The target is an archaeal NusA-like transcription termination signal-binding factor.

Target sequence: MMEKQKTVYDLELIKIINLFENITKARVKDAFYMKEVLTFIVFEGDMFKALGKNLVNLHRIEELLKKKVKIVEFNNDLVKFTANLIFPYKVKSITVEDKIVTIIDDDTKTKGLIIGAKAQNLRQYESVVKKYFDIEEIKVV

Starting nanobody (the binder), numbered sequentially along its chain: QVQLQESGGGLVQPGGSLRLSCAASGTDYGFNLMGWYRQAPGKERELVASIYANIGTGYAESVEGRFTISRDNVKNTLYLQMNSLKPEDTAMYYCRDSSTDSWGQGTQVTVSS

Computed backbone of the complex, before any changes:
């Protein structure tokens, strides 16, 4: 049995998803918090709807919610989805072998931002990707 | 809590250029909705340009084609390149993190002959 606090939290997300879809007309695949950042995964092709011309939809969403918002476009390709999830950081390459996703880059600062303190960001990216893809681990080299 | 500090303002002749910078500290703002606002004396503060990550931008009609917003995720710095400046661009310019409603102190831009 889930705790009552978690049940209330799930209801709040449903309301937030409805608000987002009503304002943007983008289709939401998933929504959750990564740390304190409210993250929406939208279906492929809906990123422009989510943002709106001149970012008008995103401005409206952030005004109403008073929260940091990240929008990620879903993709059925594991490598492309991983790239979308770690934006705005651009990396040299992303490869997959034996259920291990390897993010490759030469810049130490970029790798540090992707990994985060005590690998907190990297573990969060892993958790999100595992919802949709059969992987064991994400590494950064 | 985001701390924002603008710089790069100054006095410039019509047709000139300036590049404003906004240094952010205290958080990773790479995917936050960030923007530049301006306020002329006796006028309401208005949105000039906004950016989401490095994939989405928006501009006020009055500056479109002349101003370019950009950012550096590694330096946590937001930029506004202002070209073809006009006297009506004279204002105090502020950077803002919309998600936390955090504002910088402002940098003055004066366009005068």
């Amino acid at each position: 049995m889930m705790e009552k606090q978690k049940t209330v939290y799930d209801l709040e997300l449903i309301k937030i998803i409805n608000l987002f879809e009503n304002i943007t007309k983008a289709r939401v695949k998933d929504a959750f918090y990564m740390k304190e950042v409210l993250t929406f995964i939208v279906f492929e092709g809906d990123m422009f709807k989510a943002l709106g011309k001149n970012l008008v939809n995103l401005h409206r969403i952030e005004e109403l919610l008073k929260k940091k918002v990240k929008i990620v476009e879903f993709n059925n390709d594991l490598v492309k989805f991983t790239a979308n999830l770690i934006f705005p950081y651009k990396v040299k390459s992303i490869t997959v072998e034996d259920k291990i996703v390897t993010i490759i880059d030469d810049d130490t600062k970029t790798k540090g931002l992707i990994i985060g303190a005590k690998a907190q960001n990297l573990r969060q990216y892993e958790s999100v990707v595992k919802k949709y893809f059969d992987i064991e681990e994400i590494k950064v080299v | 809590q985001v701390q924002l500090q603008e710089s790069g303002g100054g006095l410039v002749q019509p047709g000139g250029s300036l590049r404003l910078s906004c240094a952010a500290s205290g958080t990773d703002y790479g995917f936050n909705l960030m923007g530049w606002y301006r306020q002329a004396p006796g006028k309401e503060r208005e949105l000039v340009a906004s950016i989401y990550a490095n994939i989405g931008t928006g501009y006020a009609e009055s500056v479109e084609g002349r101003f370019t917003i950009s950012r550096d995720n590694v330096k946590n710095t937001l930029y506004l390149q202002m070209n073809s400046l006009k006297p009506e661009d004279t204002a105090m310019y502020y950077c803002r993190d919309s998600s936390t409603d955090s504002w910088g102190q402002g940098t003055q831009v004066t366009v005068s002959s």

All structures and changes in binding described here were predicted by computation, and none was confirmed by measurement.

## Candidate 1: S50N and Y52R

Together, the CDR2 mutations S50N and Y52R were expected to reduce affinity. In the starting design, S50 hydrogen-bonded to target H59, while Y52 lay against target L51, L55 and L58 and hydrogen-bonded to the I71 backbone. The mutant docked differently, at target I14 and N18, perhaps because arginine suited the leucine patch poorly. The starting nanobody remained the working design.

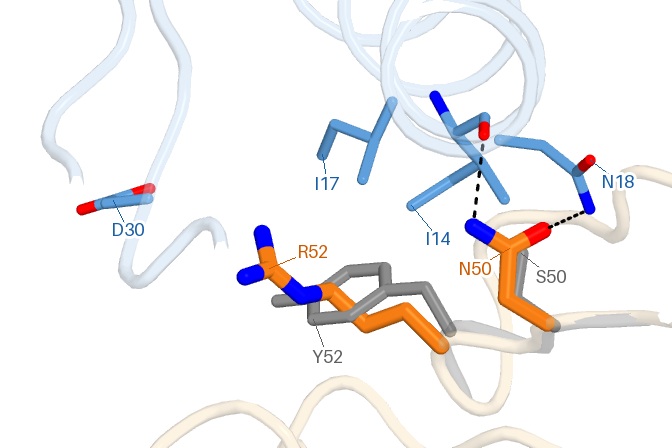
S50N and Y52R near target I14 and N18, with the old binder laid onto the new pose (old side chains gray, new ones orange, target residues blue). Here and below, any dashes link polar atoms that lie close in one sampled model; some don't hold up in repeat predictions, and the text doesn't count them.

## Candidate 2: S98K

S98K, in CDR3, underperformed in silico. The serine had only grazed target H59 and E62. Lysine formed hydrogen bonds to H59, but binder S50 stopped packing against that histidine, so the new bonds may have come at the expense of an existing fit.

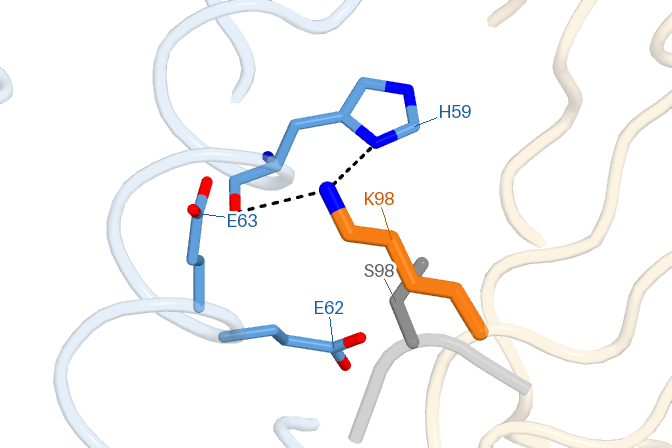
S98K beside target H59, E62 and E63.

## Candidate 3: G30S and S99R

Pairing G30S in CDR1 with S99R in CDR3 was expected to reduce affinity sharply. G30 had just brushed target P88, while S99 lay against target K68 and bonded through its backbone to E62. No reliable binding pose emerged. Arginine might have been repelled by the nearby target lysines, though neither mutation was tested alone.

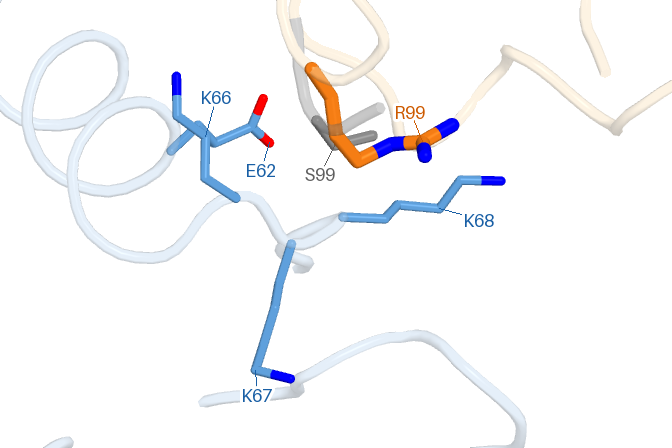
S99R near target E62, K66, K67 and K68.

## Candidate 4: Y52F

On its own, Y52F in CDR2 underperformed badly in silico. The complex could no longer be modelled with confidence. Phenylalanine kept the aromatic ring but lacked the hydroxyl, which suggests that tyrosine's hydrogen bond to the target I71 backbone helped anchor the ring among the leucines.

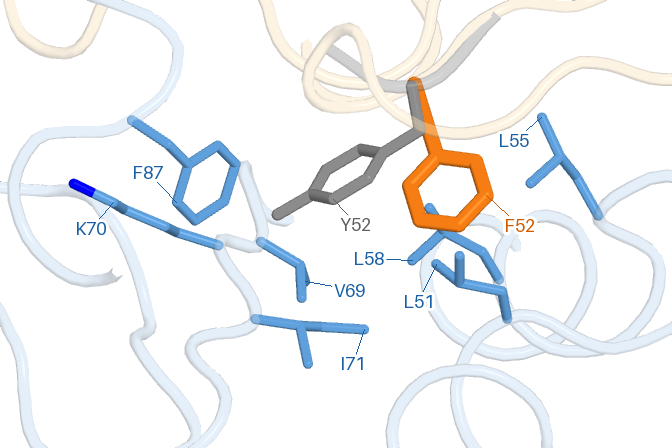
Y52F laid onto the earlier pose, among target L51, L55, L58 and I71.

## Candidate 5: I55M and S99D

Affinity was expected to fall with I55M in CDR2 and S99D in CDR3. Methionine kept the isoleucine's contact with target M47 and also reached F87. Aspartate, however, put a negative charge beside target E62, where serine had made a backbone hydrogen bond. That repulsion plausibly outweighed the extra packing.

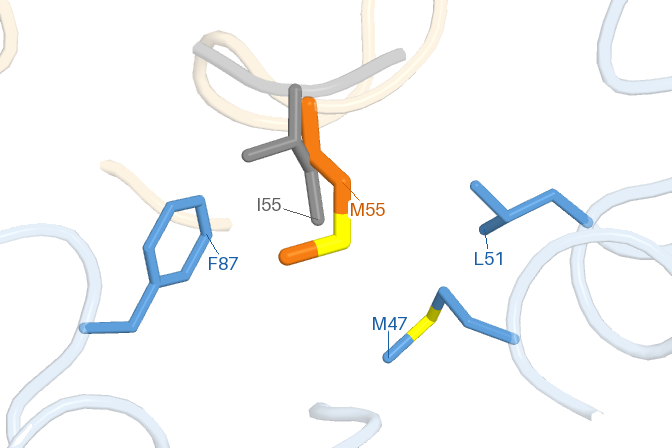
I55M beside target M47, L51 and F87.

## Candidate 6: Y52F and N54G

Combining Y52F with N54G, both in CDR2, led to a large predicted loss of affinity. Binder N54 had only skimmed target K90, and replacing it with flexible glycine did not restore a credible pose. The missing tyrosine hydroxyl was probably explanation enough.

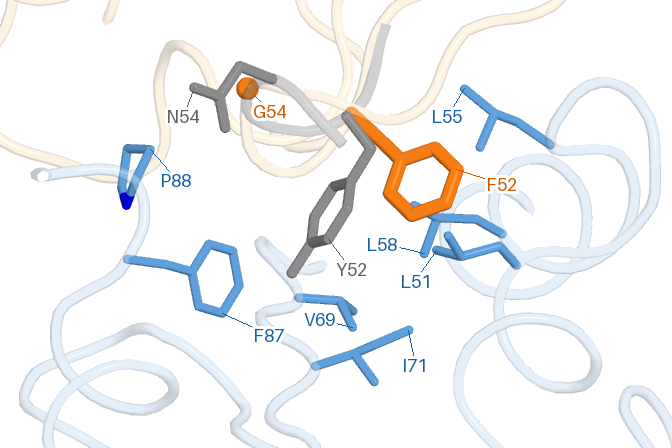
Y52F and N54G laid onto the earlier pose, near target L55, L58, I71 and F87.

## Candidate 7: S50H and S99T

The candidate carrying S50H in CDR2 and S99T in CDR3 underperformed by a wide margin in silico. Both serines had made hydrogen bonds, to target H59 and E62 respectively, and the mutant had no dependable pose. Histidine may have crowded H59, but a cost from the branched threonine could not be excluded.

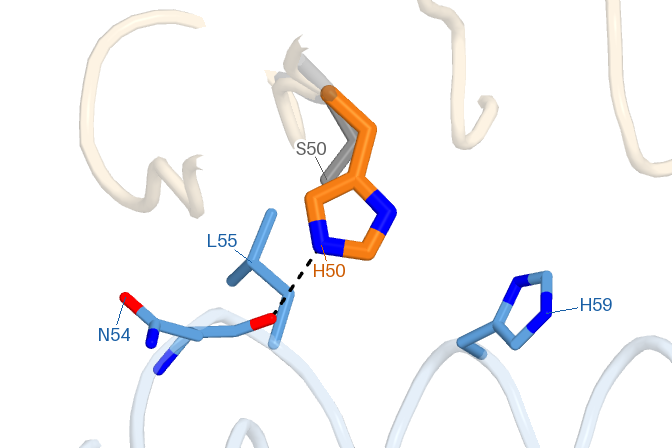
S50H near target N54, L55 and H59.

## Candidate 8: N32L

N32L, in CDR1, was expected to enhance affinity. Asparagine had rested on target K68, whereas leucine settled against K70, and binder S98 gained a hydrogen bond to target E62. Lysine has a long hydrocarbon stem, which probably made this strand a good surface for a nonpolar side chain. This candidate became the working design.

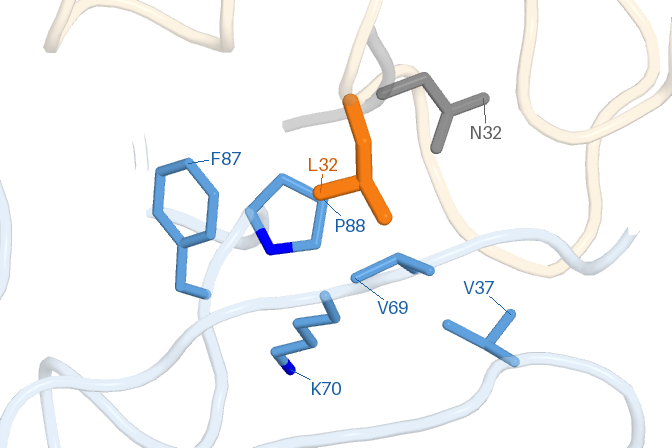
N32L near target V37, V69 and K70, with the old binder laid onto the new pose.

## Candidate 9: L33F and S98F

With L33F in CDR1 and S98F in CDR3, the nanobody underperformed the working design in silico. F33 added target L55 to the leucine's contacts with L58, H59 and E62. F98 lay against H59 but gave up the serine's hydrogen bond to E62, although binder S99 picked up a backbone bond there. Two large rings may have been too much for this face of the helix.

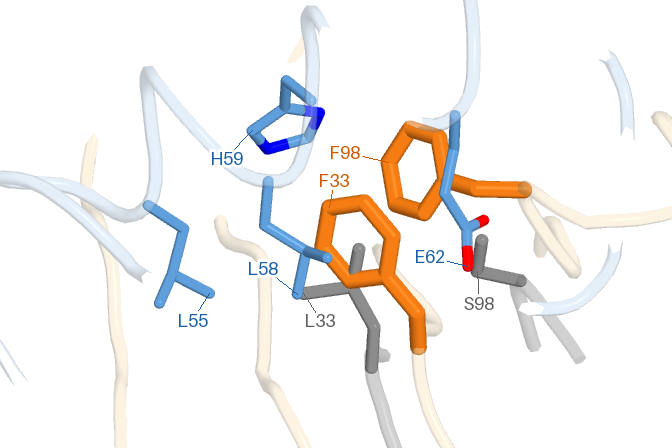
L33F and S98F against target L55, L58, H59 and E62.

## Candidate 10: T57I

T57I, in CDR2, was expected to leave affinity essentially unchanged. Both side chains made only glancing contact with target N54 and L55, so the added hydrophobicity apparently had little to act on. The working design kept its threonine.

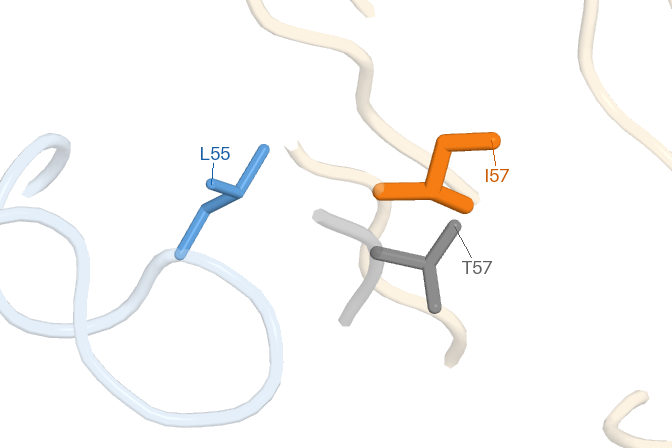
T57I near target L55.

## Candidate 11: G58A

A steep drop in affinity was predicted for G58A in CDR2. Alanine pressed against target N54 and L55, which glycine had scarcely reached. Binder D28 gained a salt bridge to target K35, while S98 lost its bond to E62. These contacts did not readily explain so large a drop, but the added methyl group may have shifted the binder's seating.

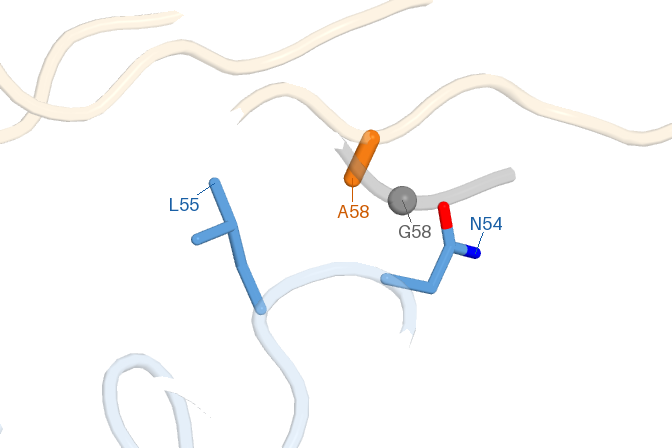
G58A beside target N54 and L55.

## Candidate 12: G30V and A53L

G30V in CDR1 and A53L in CDR2 together outperformed the working design in silico. Valine, like glycine, stayed at the fringe near target P88 and Y89. Leucine extended the alanine's contact with target F87 to P88, plausibly covering more nonpolar surface. Binder L32 also gained contacts with target V37 and K68, and L33 with target L55. Their separate contributions were unknown, and both mutations were carried forward.

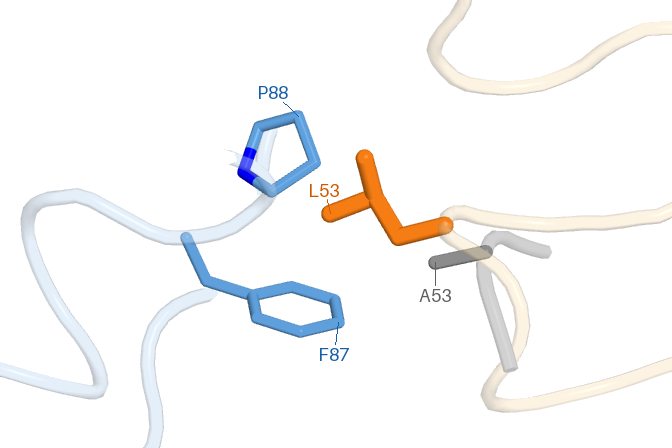
A53L against target F87 and P88.

## Candidate 13: S50K and L53F

Introducing S50K and L53F into CDR2 was expected to reduce affinity greatly. Serine had bonded to target H59 and leucine had covered F87 and P88, but the mutant could not be placed reliably. Every replacement of S50 had been larger and had fared poorly, hinting at limited room, though each came with a second mutation.

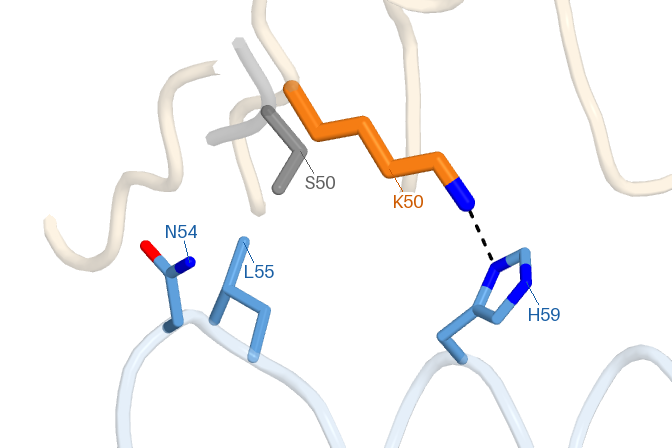
S50K near target N54, L55 and H59.

## Candidate 14: G58A and D97Q

G58A in CDR2, now joined by D97Q in CDR3, underperformed in silico. Glutamine removed a negative charge near target E62 and lay against K68, while alanine again met target N54. Binder I55 and T100 gained contacts, but L32, L33 and framework L47 lost theirs with target K68, L55 and H59 respectively. Given its earlier result, G58A may have masked any benefit of relieving the repulsion.

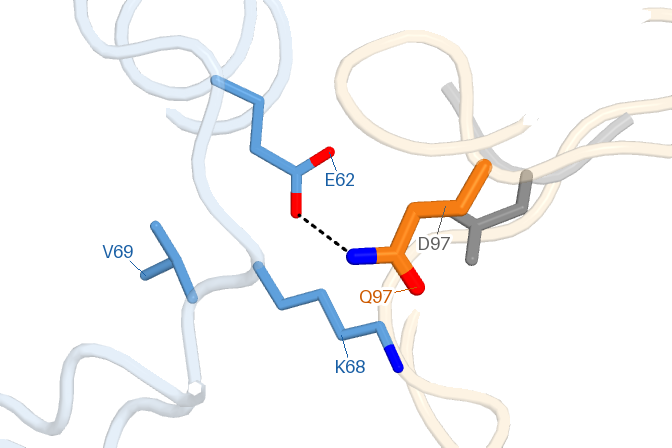
D97Q near target E62, K68 and V69.

## Candidate 15: N54D and G56A

The CDR2 pair N54D and G56A was expected to enhance affinity. Binder N54 had lacked any stable contact, whereas aspartate formed a salt bridge with target K90 and leaned on F87. Alanine, like glycine, only grazed target L51 and L55, now with F48 as well, and binder I55 gained packing against F48. The charge pairing was a plausible cause, although it was not tested separately. Both mutations entered the working design.

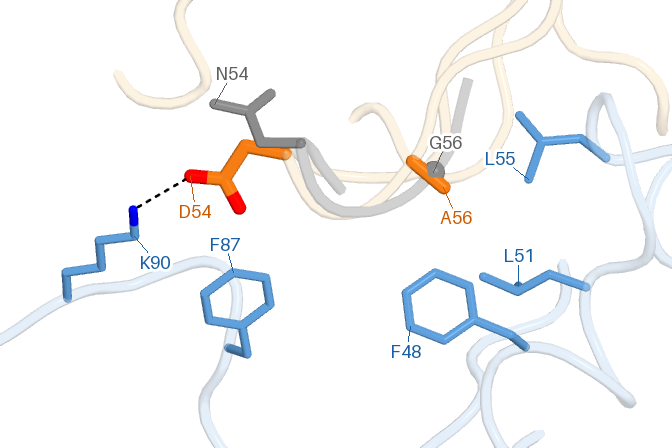
N54D and G56A near target F48, L51, L55, F87 and K90.

## What the predictions favor

Candidate 15 was the best design overall. Carrying G30V, N32L, A53L, N54D and G56A, it far outperformed the starting nanobody in silico and had a confidently modelled interface.

Final sequence: QVQLQESGGGLVQPGGSLRLSCAASGTDYVFLLMGWYRQAPGKERELVASIYLDIATGYAESVEGRFTISRDNVKNTLYLQMNSLKPEDTAMYYCRDSSTDSWGQGTQVTVSS

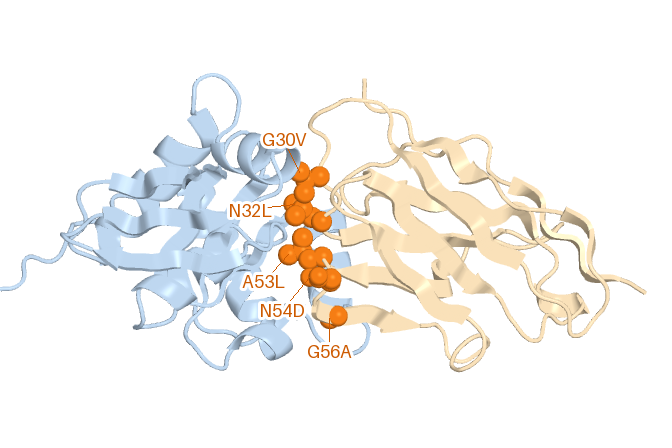
The final complex, with the target pale blue, the binder pale orange and the side chains that differ from the start as orange spheres.

The predictions favor a binder anchored by tyrosine at position 52, with its ring on target L51, L55 and L58 and its hydroxyl available to the I71 backbone. Around it, they favor medium-sized nonpolar side chains: L32 on target V37, L33 on the helix bearing L58 and H59, V30 and L53 at the F87–P88 loop, and I55 on F48 and F87. Acidic residues appear to suit the target's lysines, with binder D54 meeting K90 and D101 meeting K66.

Near target H59 and E62, the predictions favor keeping small serines at binder positions 50, 98 and 99, although only position 98 was tested alone. They argue against removing the Y52 hydroxyl, enlarging G58, adding bulk around H59 or placing more negative charge beside E62. An extra contact was not enough in itself, and the favored mutations added packing or a charge pair while preserving the central anchor.